Client: An isoleucine just short of the target's double-glycine tail stands out at this site. The target is a MoaD/ThiS family protein from a Gammaproteobacteria bacterium, and the binder is a nanobody.

Target: MQVAVTGLLCTAVNGAASINIEADTIRELLRKLVERYPKFEPLLDAGVAVVINGEIFRDNWSEPIPAGAEVVLMPRIQGG

Starting nanobody: QVQLQESGGGLVQPGGSLRLSCAASGSDFDDYNMGWYRQDPGKGRELVALIFSSGRQAYAGSVKGRFTISRDNAKNTVYLEMSSLKPEDTAVYYCNAADFDYPDHDLSFWGQGTQVTVSS

Modelled complex:
């Protein structure tokens, strides 16, 4: 599936606007991202949100990713 | 730097509708990802809706299908159209502008908030 990468997260993937990766859950997606792009690990530690088909997920990493889903990664913004 | 001013909050009955506005002043509005957050007293801010600089929209599951975010770059304004409002939507709503170029997120900006109360 195509995963869009936004903002600062693009630096971990050499400036790519999207990457192609397969995963059945958010947890598997983030694990595979770190394996392929080790620079992603500190960005995950700072916090990320995952958007699946226009729905925002911040904490539920066991959430399934439907086949053909539109997925966007973004930095997680805390309230200040 | 960006300064944000929310408006449009108020008291509304369950099932009702409101439109929130967020007027931005400062530079480069088109480059920011814009969002709406909400907060109950004593709790952290919950992300409700985002609109990316590309125009892509995203919603929390609790509001998807009822709320619509939009932006008007000519007016430096972001809107949240809220429909089918429920008592659990009661909160202070904050507008946010974020530049994701820095890892520590210190370059995000917030408005002062507007109160939305859904009660009969």
């Amino acid at each position: 599936m195509q995963v869009a990468v936004t903002g600062l997260l693009c630096t971990a993937v050499n400036g790519a606007a999207s990457i192609n990766i397969e995963a059945d859950t958010i947890r598997e997606l983030l694990r595979k991202l770190v394996e392929r792009y080790p620079k992603f690990e500190p960005l995950l530690d700072a916090g990320v949100a995952v958007v699946i088909n226009g729905e925002i997920f911040r904490d539920n990493w066991s959430e399934p990713i439907p086949a053909g889903a539109e997925v966007v990664l973004m930095p997680r913004i805390q309230g200040g | 730097q960006v300064q944000l001013q929310e408006s449009g909050g108020g008291l509304v009955q369950p099932g009702g509708s409101l439109r929130l506005s967020c007027a931005a002043s400062g530079s480069d509005f088109d480059d920011y990802n814009m969002g709406w957050y909400r907060q109950d007293p004593g709790k952290g801010r919950e992300l409700v809706a985002l609109i990316f600089s590309s125009g892509r929209q995203a919603y929390a599951g609790s509001v998807k299908g009822r709320f619509t975010i939009s932006r008007d770059n000519a007016k430096n304004t972001v809107y949240l159209e809220m429909s089918s409002l429920k008592p659990e939507d009661t909160a202070v709503y904050y507008c946010n502008a974020a530049d994701f170029d820095y890892p520590d997120h210190d370059l995000s900006f917030w408005g002062q908030g507007t109160q939305v109360t859904v009660s009969s």

How do they meet?

Consultant: Every structure and binding effect here comes from computation, not experiment. Numbering is sequential along each chain. That isoleucine, target I77, touches binder Y37, F100 and W110. The binder's CDR2 lies along target G54 to I56 and reaches V72 and M74. Each step mutates the parent, the best design so far.

Client: What does F100H do in CDR3?

Consultant: By the model, binding is about as likely as before. Phenylalanine packs against target G7, P75 and I77, while histidine only grazes G7. That packing seems dispensable here, and the parent stays.

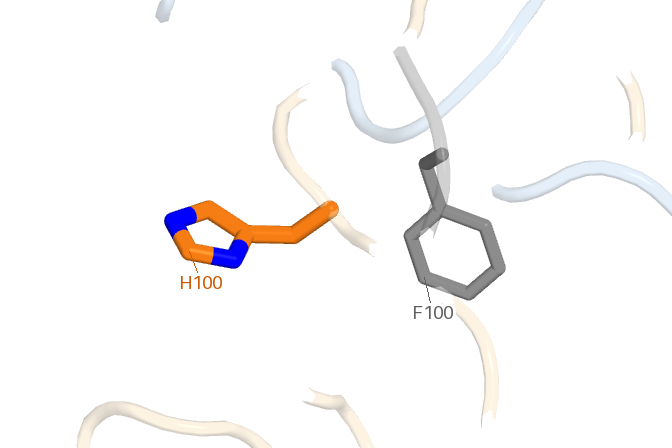
F100H, with the old side chain gray and the new orange; target residues, blue elsewhere, are too distant to draw. Each close-up shows one of several predicted models, with close polar atoms joined by dashes; some don't hold up in repeat predictions, and the text doesn't count them.

Client: And A58P in CDR2?

Consultant: It is less likely to bind, by the model. Alanine nestles against target V51, G54 and I56, whereas proline yields no reliable pose. Its ring may distort the backbone beside binder Y59, which hydrogen-bonds to the target.

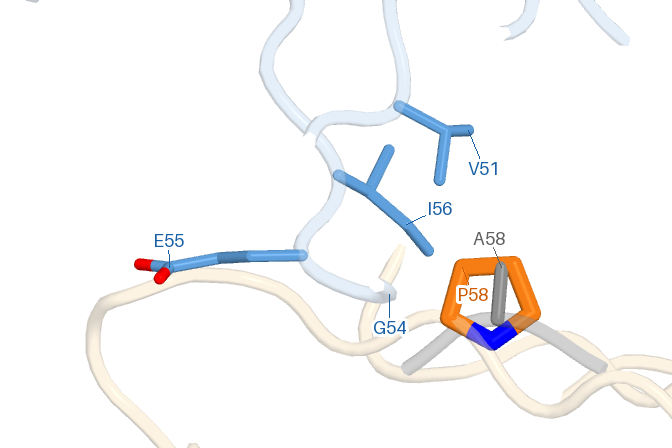
A58P beside target V51, G54, E55 and I56.

Client: F52Y with A58S, both in CDR2?

Consultant: Predicted binding becomes far less likely. The original residues pack on target V72 and the V51 patch, respectively; the mutant cannot be placed confidently. Hydroxyls may suit these greasy surfaces poorly, but neither mutation is isolated.

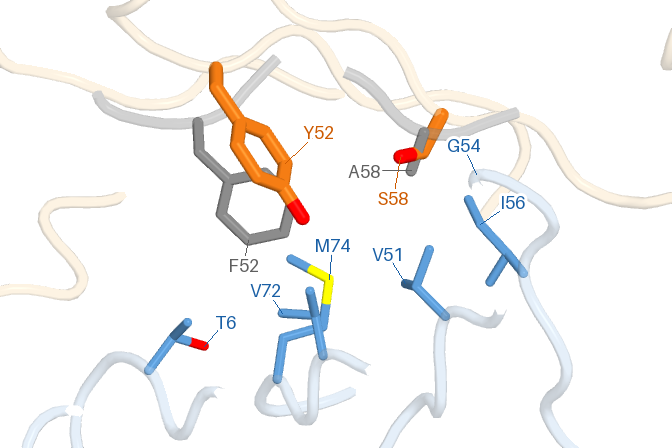
F52Y and A58S near target V51, I56, V72 and M74.

Client: What about F52L?

Consultant: The model sees little change. Leucine trades contact with target V72 for M74, so another hydrophobic side chain apparently serves. The parent keeps F52.

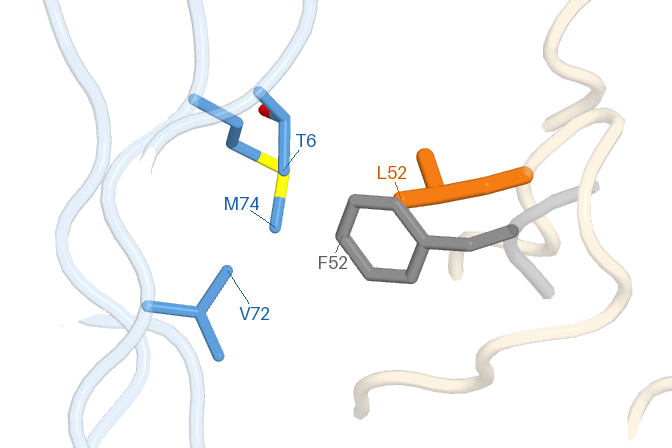
F52L near target T6, V72 and M74.

Client: N96M, F100R and P103T together in CDR3?

Consultant: The predicted chance of binding holds about level. Methionine firms up a faint contact with target I77, and threonine packs on P75 where proline met L8. Arginine merely brushes G7, and binder F52 leaves target V72. Gains may offset losses; none is kept.

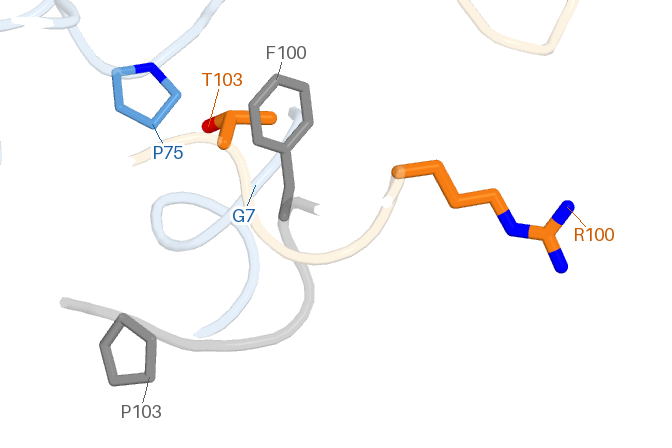
F100R and P103T near target G7 and P75.

Client: P103A by itself?

Consultant: This is more likely to bind, by the model, and becomes the parent. Yet alanine scarcely reaches target L8, and binder F52 loses target V72. The contacts don't explain the gain.

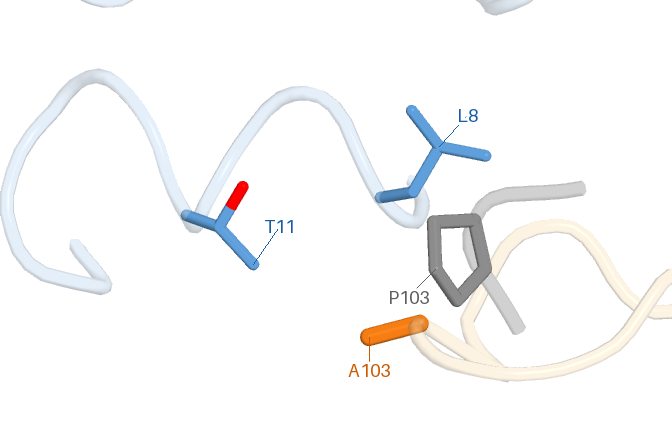
P103A near target L8 and T11.

Client: D104N, next door?

Consultant: The model makes binding less likely. Neither residue holds a steady target contact. Binder A58 gains target G54, but binder F100 loses a backbone hydrogen bond to target L8. Aspartate may help shape CDR3, and it stays.

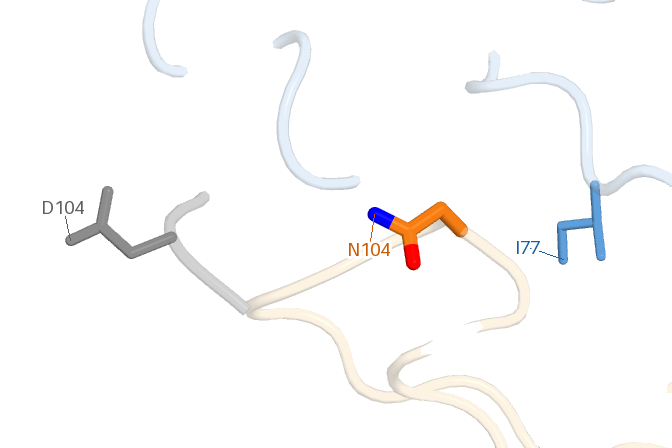
D104N with target I77.

Client: Y59W in CDR2 with S108T in CDR3?

Consultant: Binding is more likely, by the model, and both enter the parent. Tryptophan keeps the backbone bonds to target G54 and I56 and adds packing on G54 and E55. Threonine, like serine, grazes target I77. In the framework, R45 meets target G79, and K64 swaps a hydrogen bond to target N53 for a salt bridge with E55. The credit can't be divided.

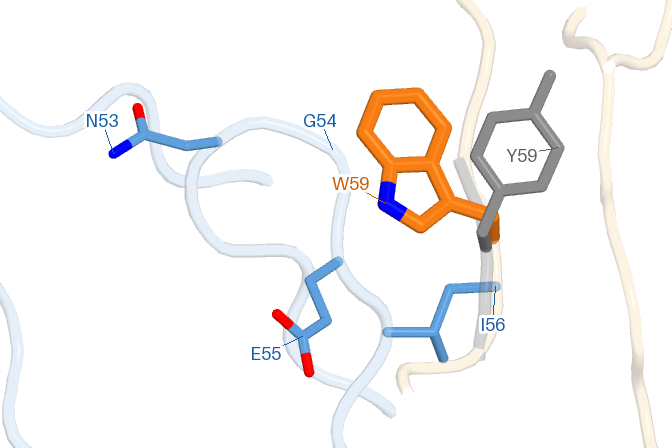
Y59W beside target N53, G54, E55 and I56.

Client: A58M with F100L?

Consultant: That pair is far less likely to bind, by the model. Methionine still touches target V51 and I56, but leucine gives up the bond to L8 and packing on M74, P75 and I77. The pose shifts, and binder R45 and W110 lose target G79. Crowding at binder position 58 is plausible, though unproven.

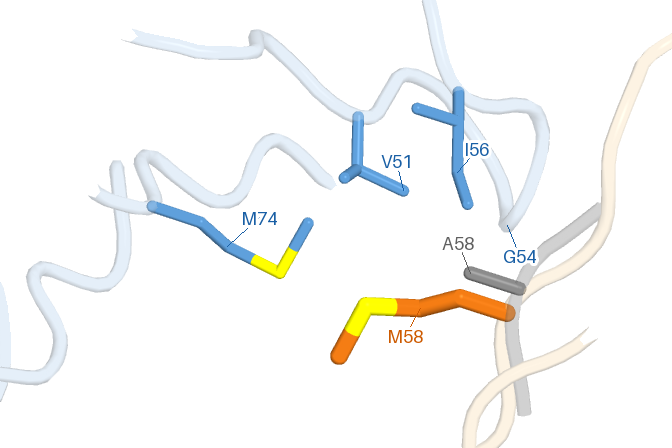
A58M against target V51, G54, I56 and M74.

Client: Y102K and T108M in CDR3?

Consultant: Predicted binding is about equally likely. Lysine skims target L8 as tyrosine did, and methionine reaches further to pack on I77. That extra contact brings the pair no advantage, so the parent stands.

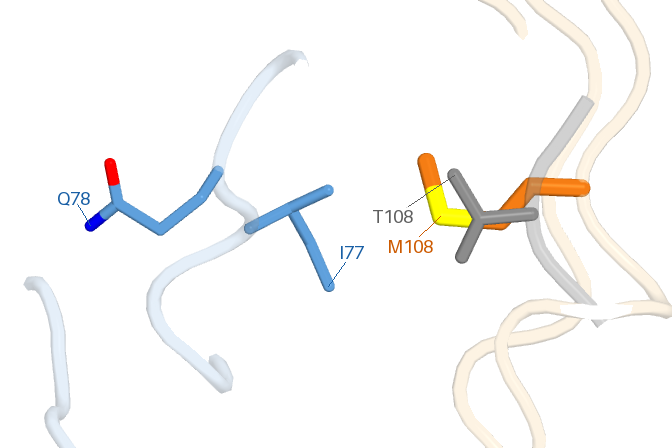
T108M near target I77 and Q78.

Client: A103P, restoring the proline?

Consultant: The model finds it more likely to bind, making it the new parent. Both residues only brush target L8. Proline may stiffen the loop, but removing it helped earlier, so any preference seems to depend on the surrounding sequence.

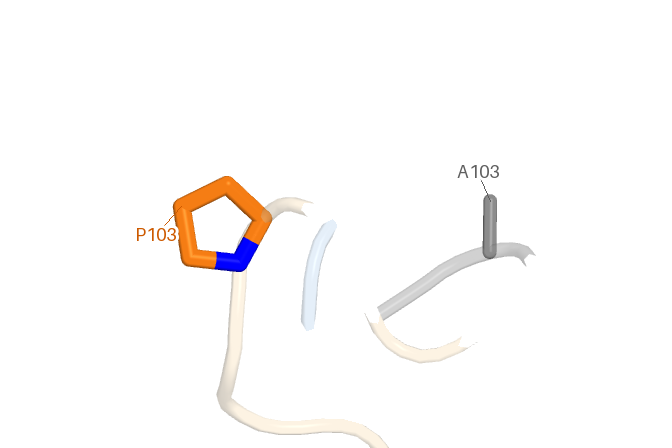
A103P, with no target residue close enough to draw.

Client: W59Y with D106I in CDR3?

Consultant: Binding becomes much less likely, by the model. Tyrosine keeps the backbone bonds but loses packing on target G54 and E55, and binder K64 trades target E55 for N53. Isoleucine packs on target P75 and I77, where aspartate had no steady contact, yet that doesn't rescue the pair.

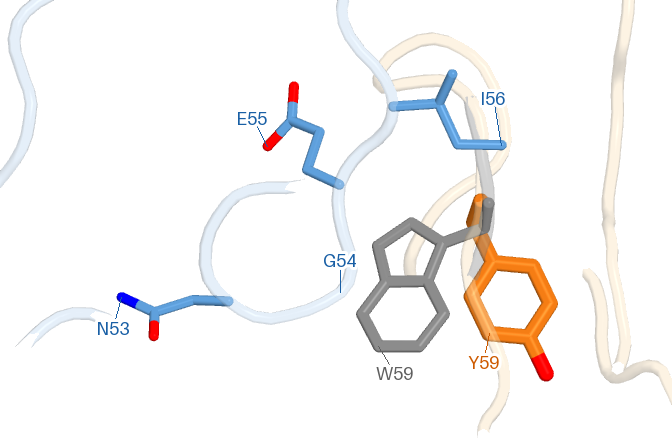
W59Y beside target N53, G54, E55 and I56.

Client: R56M in CDR2, with W59Y and D104N?

Consultant: This too is far less likely to bind, by the model. Methionine retains target V72 but forfeits arginine's salt bridge to E70. Tyrosine again sheds tryptophan's packing, and position 104 still lacks steady contact. D104N is a suspect, having hurt alone.

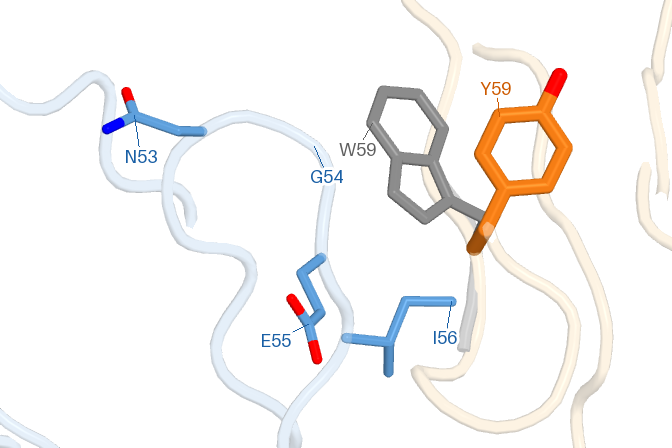
W59Y near target G54, E55 and I56.

Client: R56M and W59Y with Q57P, all in CDR2?

Consultant: By the model, this is more likely to bind, and all three are carried forward. Methionine loses target E70 and barely reaches V72; proline, like glutamine, grazes G54; tyrosine keeps only its backbone bonds. Binder L47 gains target R58, binder A58 gains target G54, and binder K64 moves from target E55 to N53. Proline may brace CDR2, but this differs from the previous step in both adding Q57P and keeping D104.

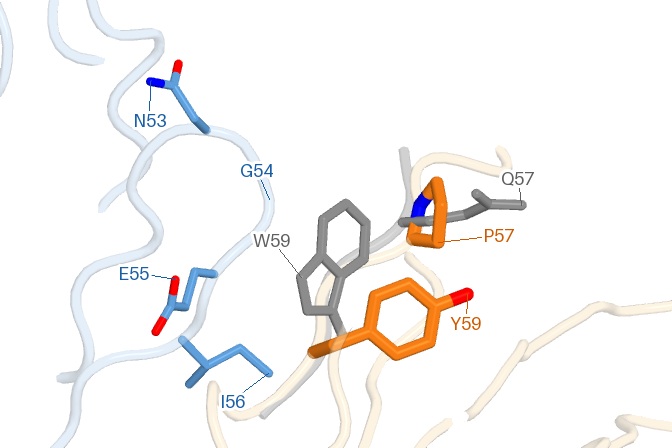
Q57P and W59Y along target N53, G54, E55 and I56.

Client: D30S in CDR1, with D104N and H105E in CDR3?

Consultant: The predicted likelihood of binding falls sharply. Position 30 has no steady contact either way. Positions 104 and 105 lose their light touch on target Q78, and binder P103 leaves target P75. CDR3 may be unsettled, and the parent stays.

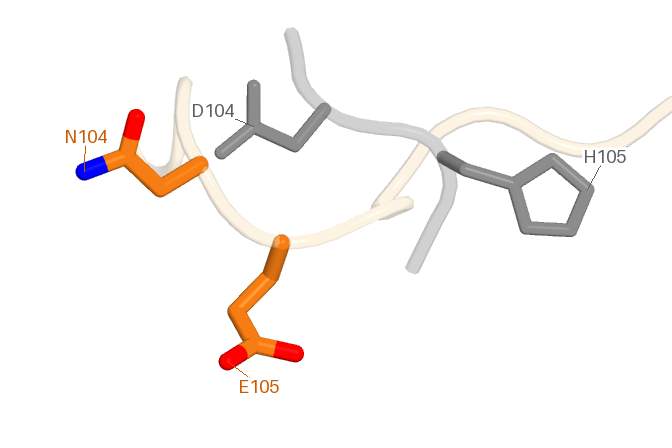
D104N and H105E, with no target residue close enough to draw.

Client: A98W, F100L and P103Y in CDR3?

Consultant: The model rates binding far less likely. Tryptophan adds target M74 to alanine's contact with I77. However, leucine loses the L8 backbone bond and packing on M74, P75 and I77, while tyrosine loses proline's packing on L8 and P75 and its backbone bond to Q78. Binder L50 gains target I56 and binder K64 regains target E55, apparently without compensating.

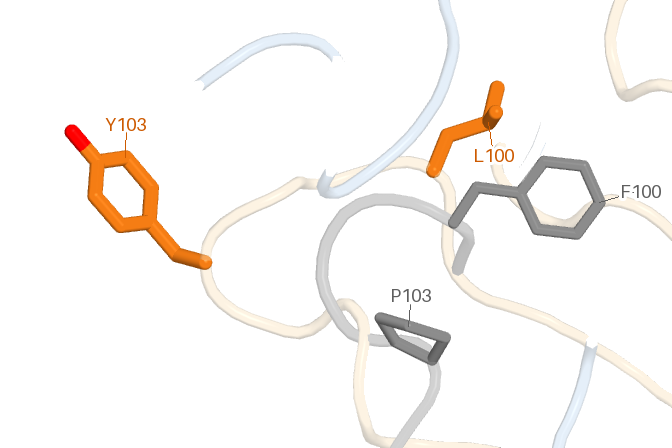
F100L and P103Y, with no target residue close enough to draw.

Client: Which design is best overall?

Consultant: The one carrying R56M, Q57P and S108T. By the model, it is far more likely to bind than the start, with a confidently predicted interface.

Final nanobody: QVQLQESGGGLVQPGGSLRLSCAASGSDFDDYNMGWYRQDPGKGRELVALIFSSGMPAYAGSVKGRFTISRDNAKNTVYLEMSSLKPEDTAVYYCNAADFDYPDHDLTFWGQGTQVTVSS

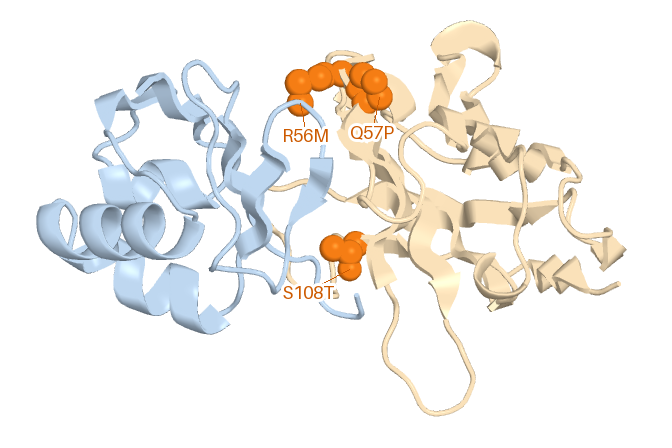
The final complex, target pale blue and binder pale orange, with side chains that differ from the start as orange spheres.

Client: So what does this target want?

Consultant: The predictions favor backbone pairing supported by hydrophobic packing. Binder position 59 bonds to target G54 and I56 as either tyrosine or tryptophan, beside a small alanine at 58. Hydrophobic binder residues L50 and F52 cover target M74 and V72, and leucine is tolerated at 52. Neither salt bridge, to target E55 or E70, appears necessary.

In CDR3, F100 and P103 make backbone bonds to target L8 and Q78, though both positions accepted substitutions early on. Binder A98, F100 and T108 surround target I77, while framework Y37 and W110 hold the target's glycine tail.

The predictions favor keeping binder D104, despite its minimal contact, and avoiding proline at 58. Serine or methionine at 58 and leucine at 100 also warrant caution, although they appear only in combinations. No step that adds bulk against target I77 improves predicted binding.